Minibinder variants against a Poly A polymerase head domain-containing protein

The target is a Poly A polymerase head domain-containing protein from Bacteria candidate phyla.

Target sequence, possibly a single domain: MTIFEKVKKLDLPPGEYVVIGAGILEALGIRNTHDVDIIVAQKLFEKLRESKIYKEEIRWNKIFLIGNQIEIGIKLDWENYSTTIKEAINTATIIDGVPFLNLEETIKFKKAMGREKDFKDIELIEKYLKDSKK

Starting binder sequence: GRPLTEAEARLVLDRYERLMLRFAREIAGTPRGRYFNADMRRRIARFLRRHGLPDPTTTAASLRQILRYVRGEYRMEFSDGELDSAFAGVE

Predicted structure:
């Protein structure tokens, strides 16, 4: 199942969500992902919690909703990086009808997280960008 | 469980920082040591203090869950027993 099919299967309202993290790397063919990370508007988040479909987990002192290969939160914050769902949507890259956090913001968040895998993803993104200029 | 006092949470987080430093020493001189450097450890510690102190809803159980998650995210290789030792005298 493609990342586009996984997201579309959720039937989320337009303008209330954005796929974040490594999702845009899969959408651009840079690498595959296992889980799809999504941030949603606060009102949608509460509706999804009330549905009882998702398991709740505390990560980074925040509540996340966990489904089959799906992870849903309400904002993308880490240390000195922050964005809102409105800002993320307004600058999202739309691929096959699915909104993704754009590459520039994705790089900023990965630099802020600073995990080994995040730096490896930044290298892949930079190679992709260099190759696509040819 | 009961909410931790600020002093109790600070003690646990100080002990956790020592675990991170010990791990950093174990991987010094490896490629992983370049990523898990002093600046990264300071950022992790600052995050944990901002979101774990002072929070009236933080319990030993909830703080342990956060610290275990952070250990996994940064692939720190200290045991659950070592993590539990950070809570000595707090519960």
């Amino acid at each position: 199942m493609t990342i586009f099919e996984k997201v579309k299967k959720l039937d989320l309202p337009p303008g209330e969500y954005v796929v974040i993290g490594a999702g845009i790397l899969e959408a651009l063919g840079i690498r595959n992902t296992h889980d799809v990370d999504i941030i949603v508007a606060q009102k949608l988040f509460e509706k999804l919690r009330e549905s009882k479909i998702y398991k709740e987990e505390i990560r980074w002192n925040k509540i996340f909703l966990i489904g089959n290969q799906i992870e849903i939160g309400i904002k993308l914050d880490w240390e000195n990086y922050s964005t809102t769902i409105k800002e993320a949507i307004n600058t999202a890259t739309i691929i096959d009808g699915v909104p993704f956090l754009n590459l520039e913001e994705t790089i900023k968040f990965k630099k802020a997280m600073g995990r080994e895998k995040d730096f490896k993803d930044i290298e892949l993104i930079e190679k992709y960008l260099k190759d696509s200029k040819k | 469980g009961r909410p931790l006092t600020e002093a109790e949470a600070r003690l646990v987080l100080d002990r956790y920082e020592r675990l991170m430093l010990r791990f950093a020493r174990e991987i010094a001189g490896t490629p992983r040591g370049r990523y898990f450097n002093a600046d990264m450890r300071r950022r992790i510690a600052r995050f944990l203090r901002r979101h774990g102190l002072p929070d009236p809803t933080t319990t030993a159980a909830s703080l342990r869950q956060i610290l275990r998650y952070v250990r996994g995210e940064y692939r720190m290789e200290f045991s659950d027993g070592e993590l539990d030792s950070a809570f000595a005298g707090v519960e």

Nothing here is measured experimentally; all structures and binding effects are computational predictions.

Round 1. Tyr74Arg replaces a binder helix 4 tyrosine that rests against target Trp60, Trp78 and Arg115 and hydrogen-bonds to the Met113 backbone. Once it is in the sequence, predicted affinity is far lower, and the starting design remains the current lead. No reliable pose emerges. Losing the ring and placing a positive charge beside target Arg115 may both be costly.

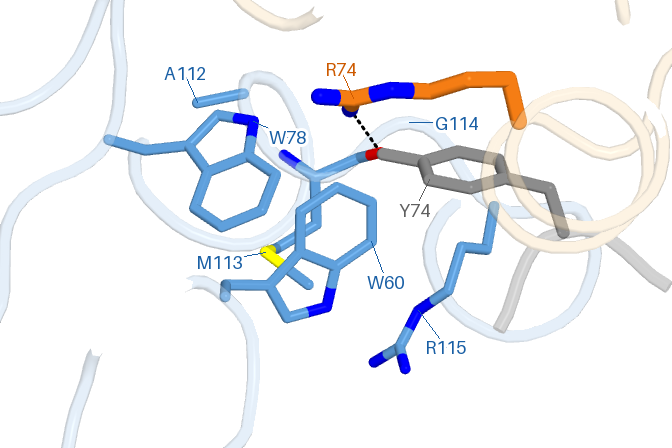
Tyr74Arg, with the old side chain in gray, the new one in orange, and target residues including Trp60, Trp78, Met113 and Arg115 in blue. Here and below, any dashes link polar atoms that lie close in one sampled model; the text goes by what most predictions agree on, which may be fewer bonds.

Round 2. Arg32His changes a binder helix 2 residue that only grazes target Glu116. When it is modeled, the complex is destabilized. The binder's placement is uncertain, and so slight a contact explains little, though arginine may offer longer-range attraction to the glutamate.

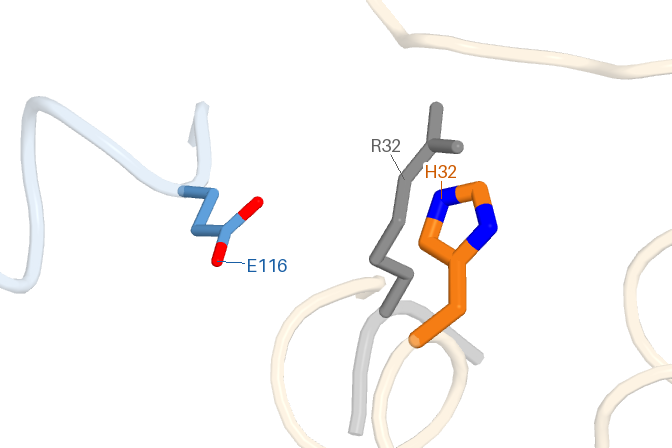
Arg32His beside target Glu116.

Round 3. Tyr74Leu puts a branched aliphatic side chain where the binder's ring meets target Trp60, Trp78 and Arg115. Swap it in and the design ends up a far weaker binder in the prediction. Its contacts cannot be assigned, but leucine probably matches neither the flat packing surface nor the hydrogen bond of tyrosine.

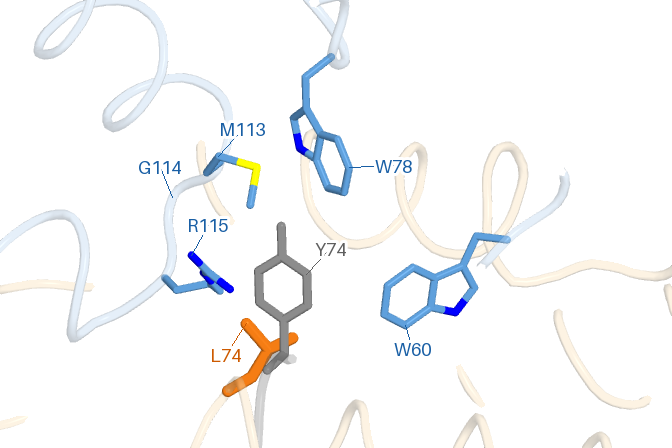
Tyr74Leu among target Trp60, Trp78, Met113 and Arg115.

Round 4. Arg46Asn/Tyr74Met alters the same tyrosine along with a binder helix 3 arginine that forms a salt bridge with target Glu79. The variant is predicted to bind far less avidly than the current lead. It has no dependable pose. Asparagine cannot keep the salt bridge, but its share of the loss is unknown, since removing Tyr74 could suffice.

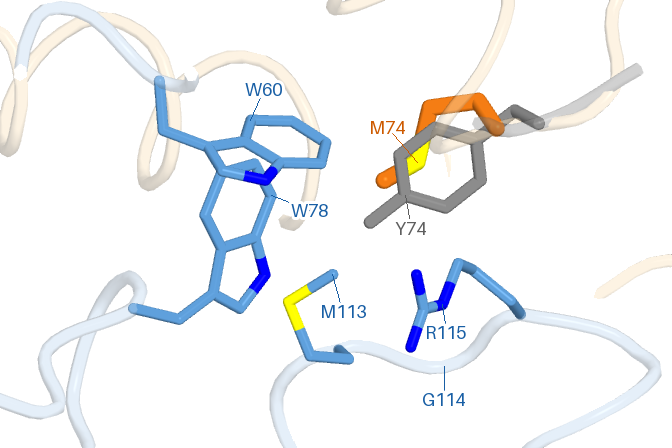
Tyr74Met, laid onto the earlier design's pose, with target Trp60, Trp78, Met113 and Arg115.

Round 5. Tyr74Phe keeps the binder's ring and removes only the hydroxyl, its link to the backbone of target Met113. With this mutation in place, computed affinity falls sharply. The model settles on no clear arrangement, but so small a chemical change suggests that the hydrogen bond is central to this position.

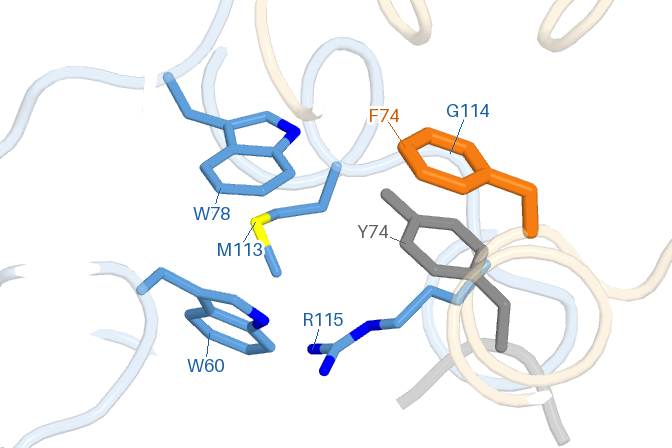
Tyr74Phe with target Trp60, Trp78, Met113 and Arg115.

Round 6. Tyr69Ile replaces another binder helix 4 tyrosine, which lies against target Arg59 and Trp60 and hydrogen-bonds to the latter. The modeled complex is less stable than with the current lead. Its geometry is unresolved; the shorter isoleucine presumably covers less of those side chains.

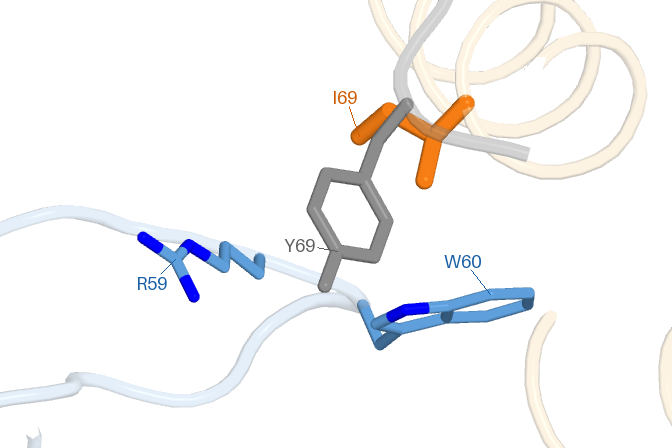
Tyr69Ile beside target Arg59 and Trp60.

Round 7. Tyr69Gln puts a flexible amide at the same binder contact with target Arg59 and Trp60. Swapping it in gives a weaker predicted binder, again without a trustworthy pose. As both a nonpolar and a polar replacement fall short, the broad aromatic ring is probably what suits this site.

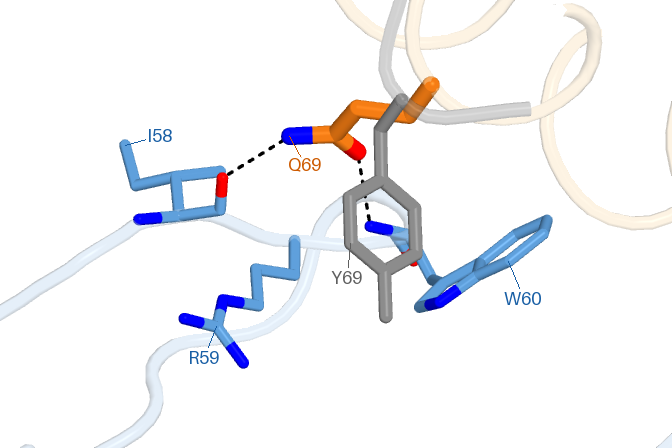
Tyr69Gln with target Ile58, Arg59 and Trp60.

Round 8. Tyr35Trp enlarges a binder helix 2 ring that touches target Glu116 and Phe119. The variant is expected to bind about as well as the current lead and is not carried forward. Trp35 keeps both contacts, reaches target Arg115 and hydrogen-bonds to the Gly114 backbone, while binder Arg32 gains a salt bridge with target Glu116. The contacts do not explain why these additions bring no benefit.

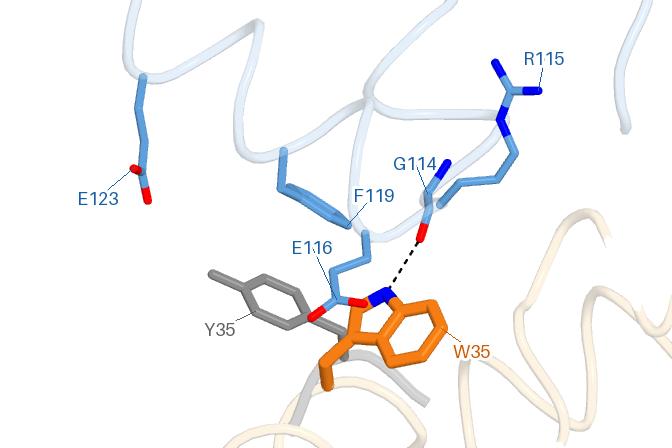
Tyr35Trp with target Gly114, Arg115, Glu116 and Phe119.

Round 9. Phe47Tyr/Tyr74Leu changes two binder rings, on helices 3 and 4, that both contact target Trp60 and Trp78. Once the pair is in the sequence, predicted affinity is much lower. No pose is well defined. Tyr74Leu alone already causes a large drop, so the effect of Phe47Tyr cannot be read.

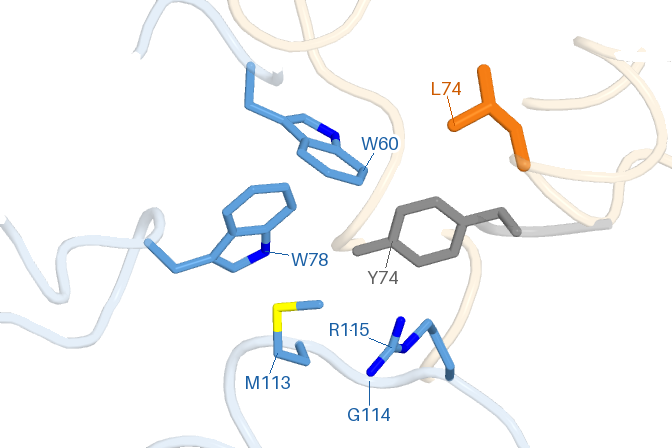
Tyr74Leu in the double mutant, with target Trp60, Trp78, Met113 and Arg115.

Round 10. Phe47Arg introduces a charge where the binder's phenylalanine meets target Trp60 and Trp78. When it is modeled, the complex loses stability, leaving the starting design as the current lead. The new contacts are uncertain. A plausible cost is stripping water from a charged group in a site better suited to a nonpolar one.

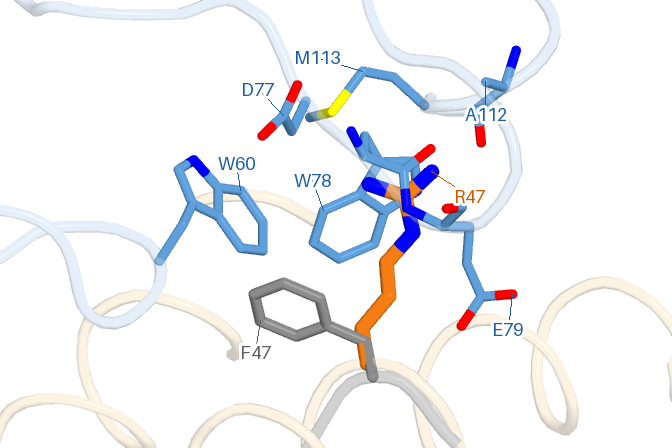
Phe47Arg, laid onto the earlier design's pose, with target Trp60, Asp77, Trp78 and Glu79.

Round 11. Ile66Ser places a small polar residue on binder helix 4, where isoleucine presses against target Asn61. Swap it in and the design is predicted to be a far stronger binder, becoming the current lead. Ser66 touches target Ile58 and Asn61 and hydrogen-bonds to the Trp60 and Asn61 backbones and the Asn61 side chain. Binder Ile44 and Leu48 now reach target Trp60, and the Leu48 backbone bonds to Asn61. Meanwhile, binder His51 loses its contacts with target Asn61, and binder Tyr69 its hydrogen bond to target Trp60. Serine seems to let this target loop settle closer while satisfying its polar groups.

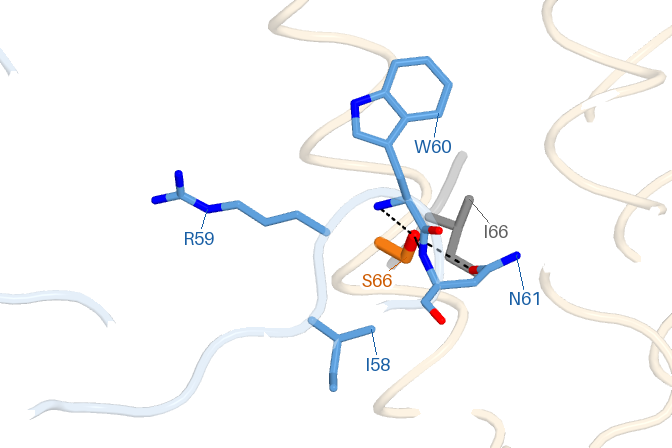
Ile66Ser with target Ile58, Arg59, Trp60 and Asn61.

Round 12. His51Asn changes a binder helix 3 residue that now leans on target Lys62. The variant is predicted to bind more avidly than the current lead and replaces it. Asn51 hydrogen-bonds through its backbone to target Asn61, and binder Tyr74 picks up contact with target Trp78. Because the new bond uses the backbone, the smaller side chain may help mainly by making room.

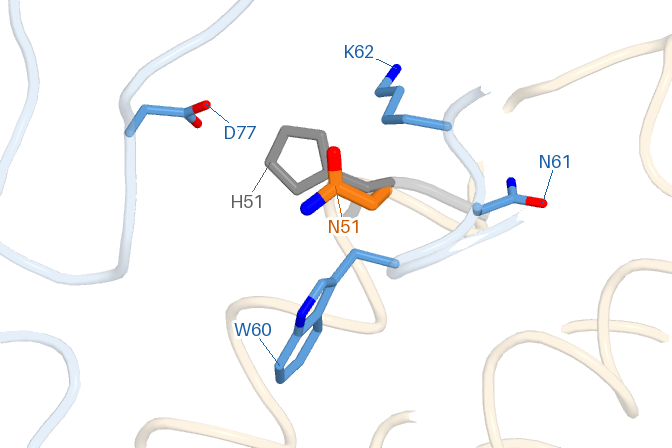
His51Asn with target Trp60, Asn61, Lys62 and Asp77.

Round 13. Gly52Val adds a side chain on binder helix 3, where glycine hardly reaches target Asn61. With valine in the sequence, computed affinity is higher, and the mutation joins Ile66Ser/His51Asn in the current lead. Val52 sits against target Asn61, and binder Asn51 gains a hydrogen bond to the target Trp60 backbone. Valine probably fills a small gap and steadies its neighbor.

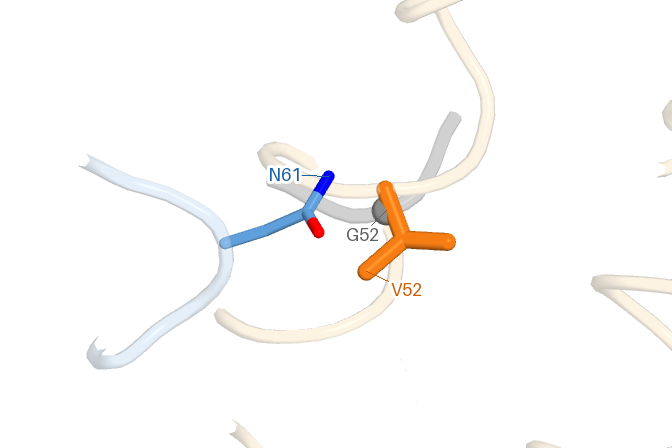
Gly52Val beside target Asn61.

Round 14. Val52Met lengthens that binder side chain at its contact with target Asn61. In the model, the complex is greatly destabilized, so valine stays. Met52 touches target Trp60 and Asn61, and binder Asn51 and Asp55 add contacts along the same loop. However, binder Ile44 and Leu48 leave target Trp60, and binder Phe47 leaves target Asp77. The longer chain appears to displace packing worth more than the contacts it adds.

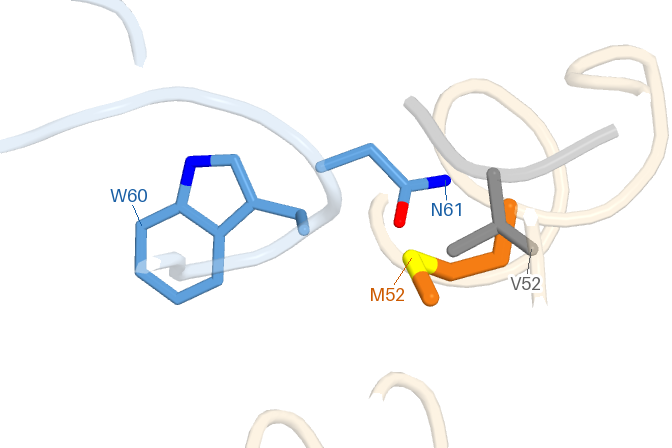
Val52Met beside target Trp60 and Asn61.

Round 15. Met40Tyr puts a ring on binder helix 3, where methionine lies over target Met113 and Gly114. The swap yields a much weaker predicted binder than the current lead and is dropped. Tyr40 contacts target Gly114 and Arg115 instead. Binder Arg43 loses its hydrogen bond to the target Ala112 backbone, and binder Ile44 and Leu48 again leave target Trp60. The rigid ring may push the helix out of position.

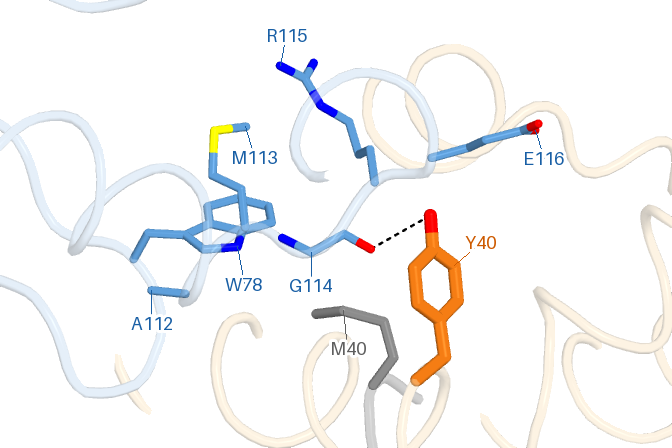
Met40Tyr with target Ala112, Met113, Gly114 and Arg115.

Round 16. Phe47Val/Gln65Glu changes two binder helices. In the current lead, Phe47 on helix 3 touches target Trp60, Asp77, Trp78 and Glu79, while Gln65 on helix 4 touches target Ile58 and hydrogen-bonds to its backbone. The variant is expected to bind more avidly, and both mutations are kept. Val47 retains all but the Asp77 contact, Glu65 preserves both interactions with Ile58, and binder Arg50 loses a hydrogen bond to the target Trp78 backbone. These contacts do not explain the gain, and neither mutation can be credited alone.

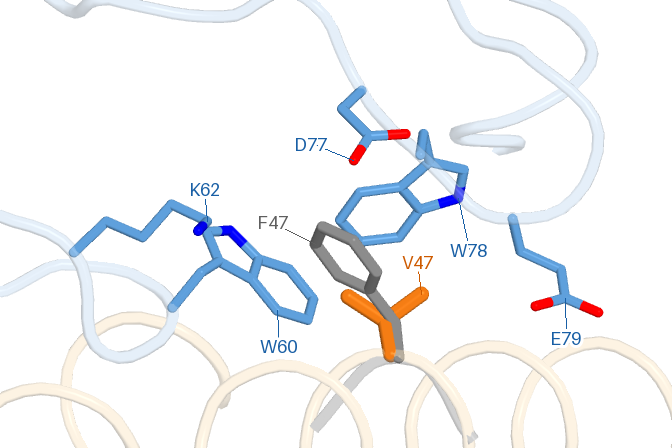
Phe47Val with target Trp60, Asp77, Trp78 and Glu79.

The best design overall carries Phe47Val/His51Asn/Gly52Val/Gln65Glu/Ile66Ser. It is predicted to bind far better than the start, with a confidently modeled interface.

Final binder sequence: GRPLTEAEARLVLDRYERLMLRFAREIAGTPRGRYFNADMRRRIARVLRRNVLPDPTTTAASLRESLRYVRGEYRMEFSDGELDSAFAGVE

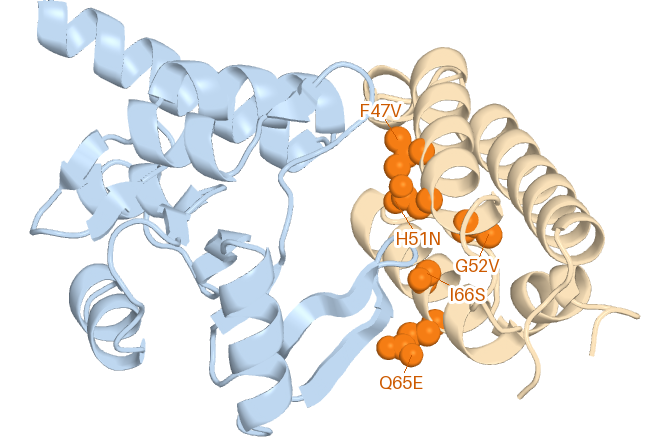
The final complex, with the target in pale blue, the binder in pale orange and side chains that differ from the start as orange spheres.

The predictions favor a binder that surrounds target Trp60 with nonpolar and aromatic side chains, here Ile44, Val47, Leu48, Tyr69, Val70 and Tyr74. Binder position 74 calls for tyrosine, whose hydroxyl reaches the target Met113 backbone, and position 69 also prefers its ring. Position 47 accepts valine, at least alongside Glu65, and position 35 takes tyrosine or tryptophan. Around target Asn61, compact binder residues do best: serine at 66 and asparagine at 51 for hydrogen bonds, and valine at 52 for packing. Binder Arg46, Arg50, Glu73 and Arg75 form salt bridges with target Glu79, Asp77, Arg115 and Glu116, respectively, though none is tested alone.

On the binder, the predictions disfavor replacing Tyr74 or Tyr69, arginine at 47, histidine at 32, and added bulk at 40 or 52, which costs Ile44 and Leu48 their hold on target Trp60.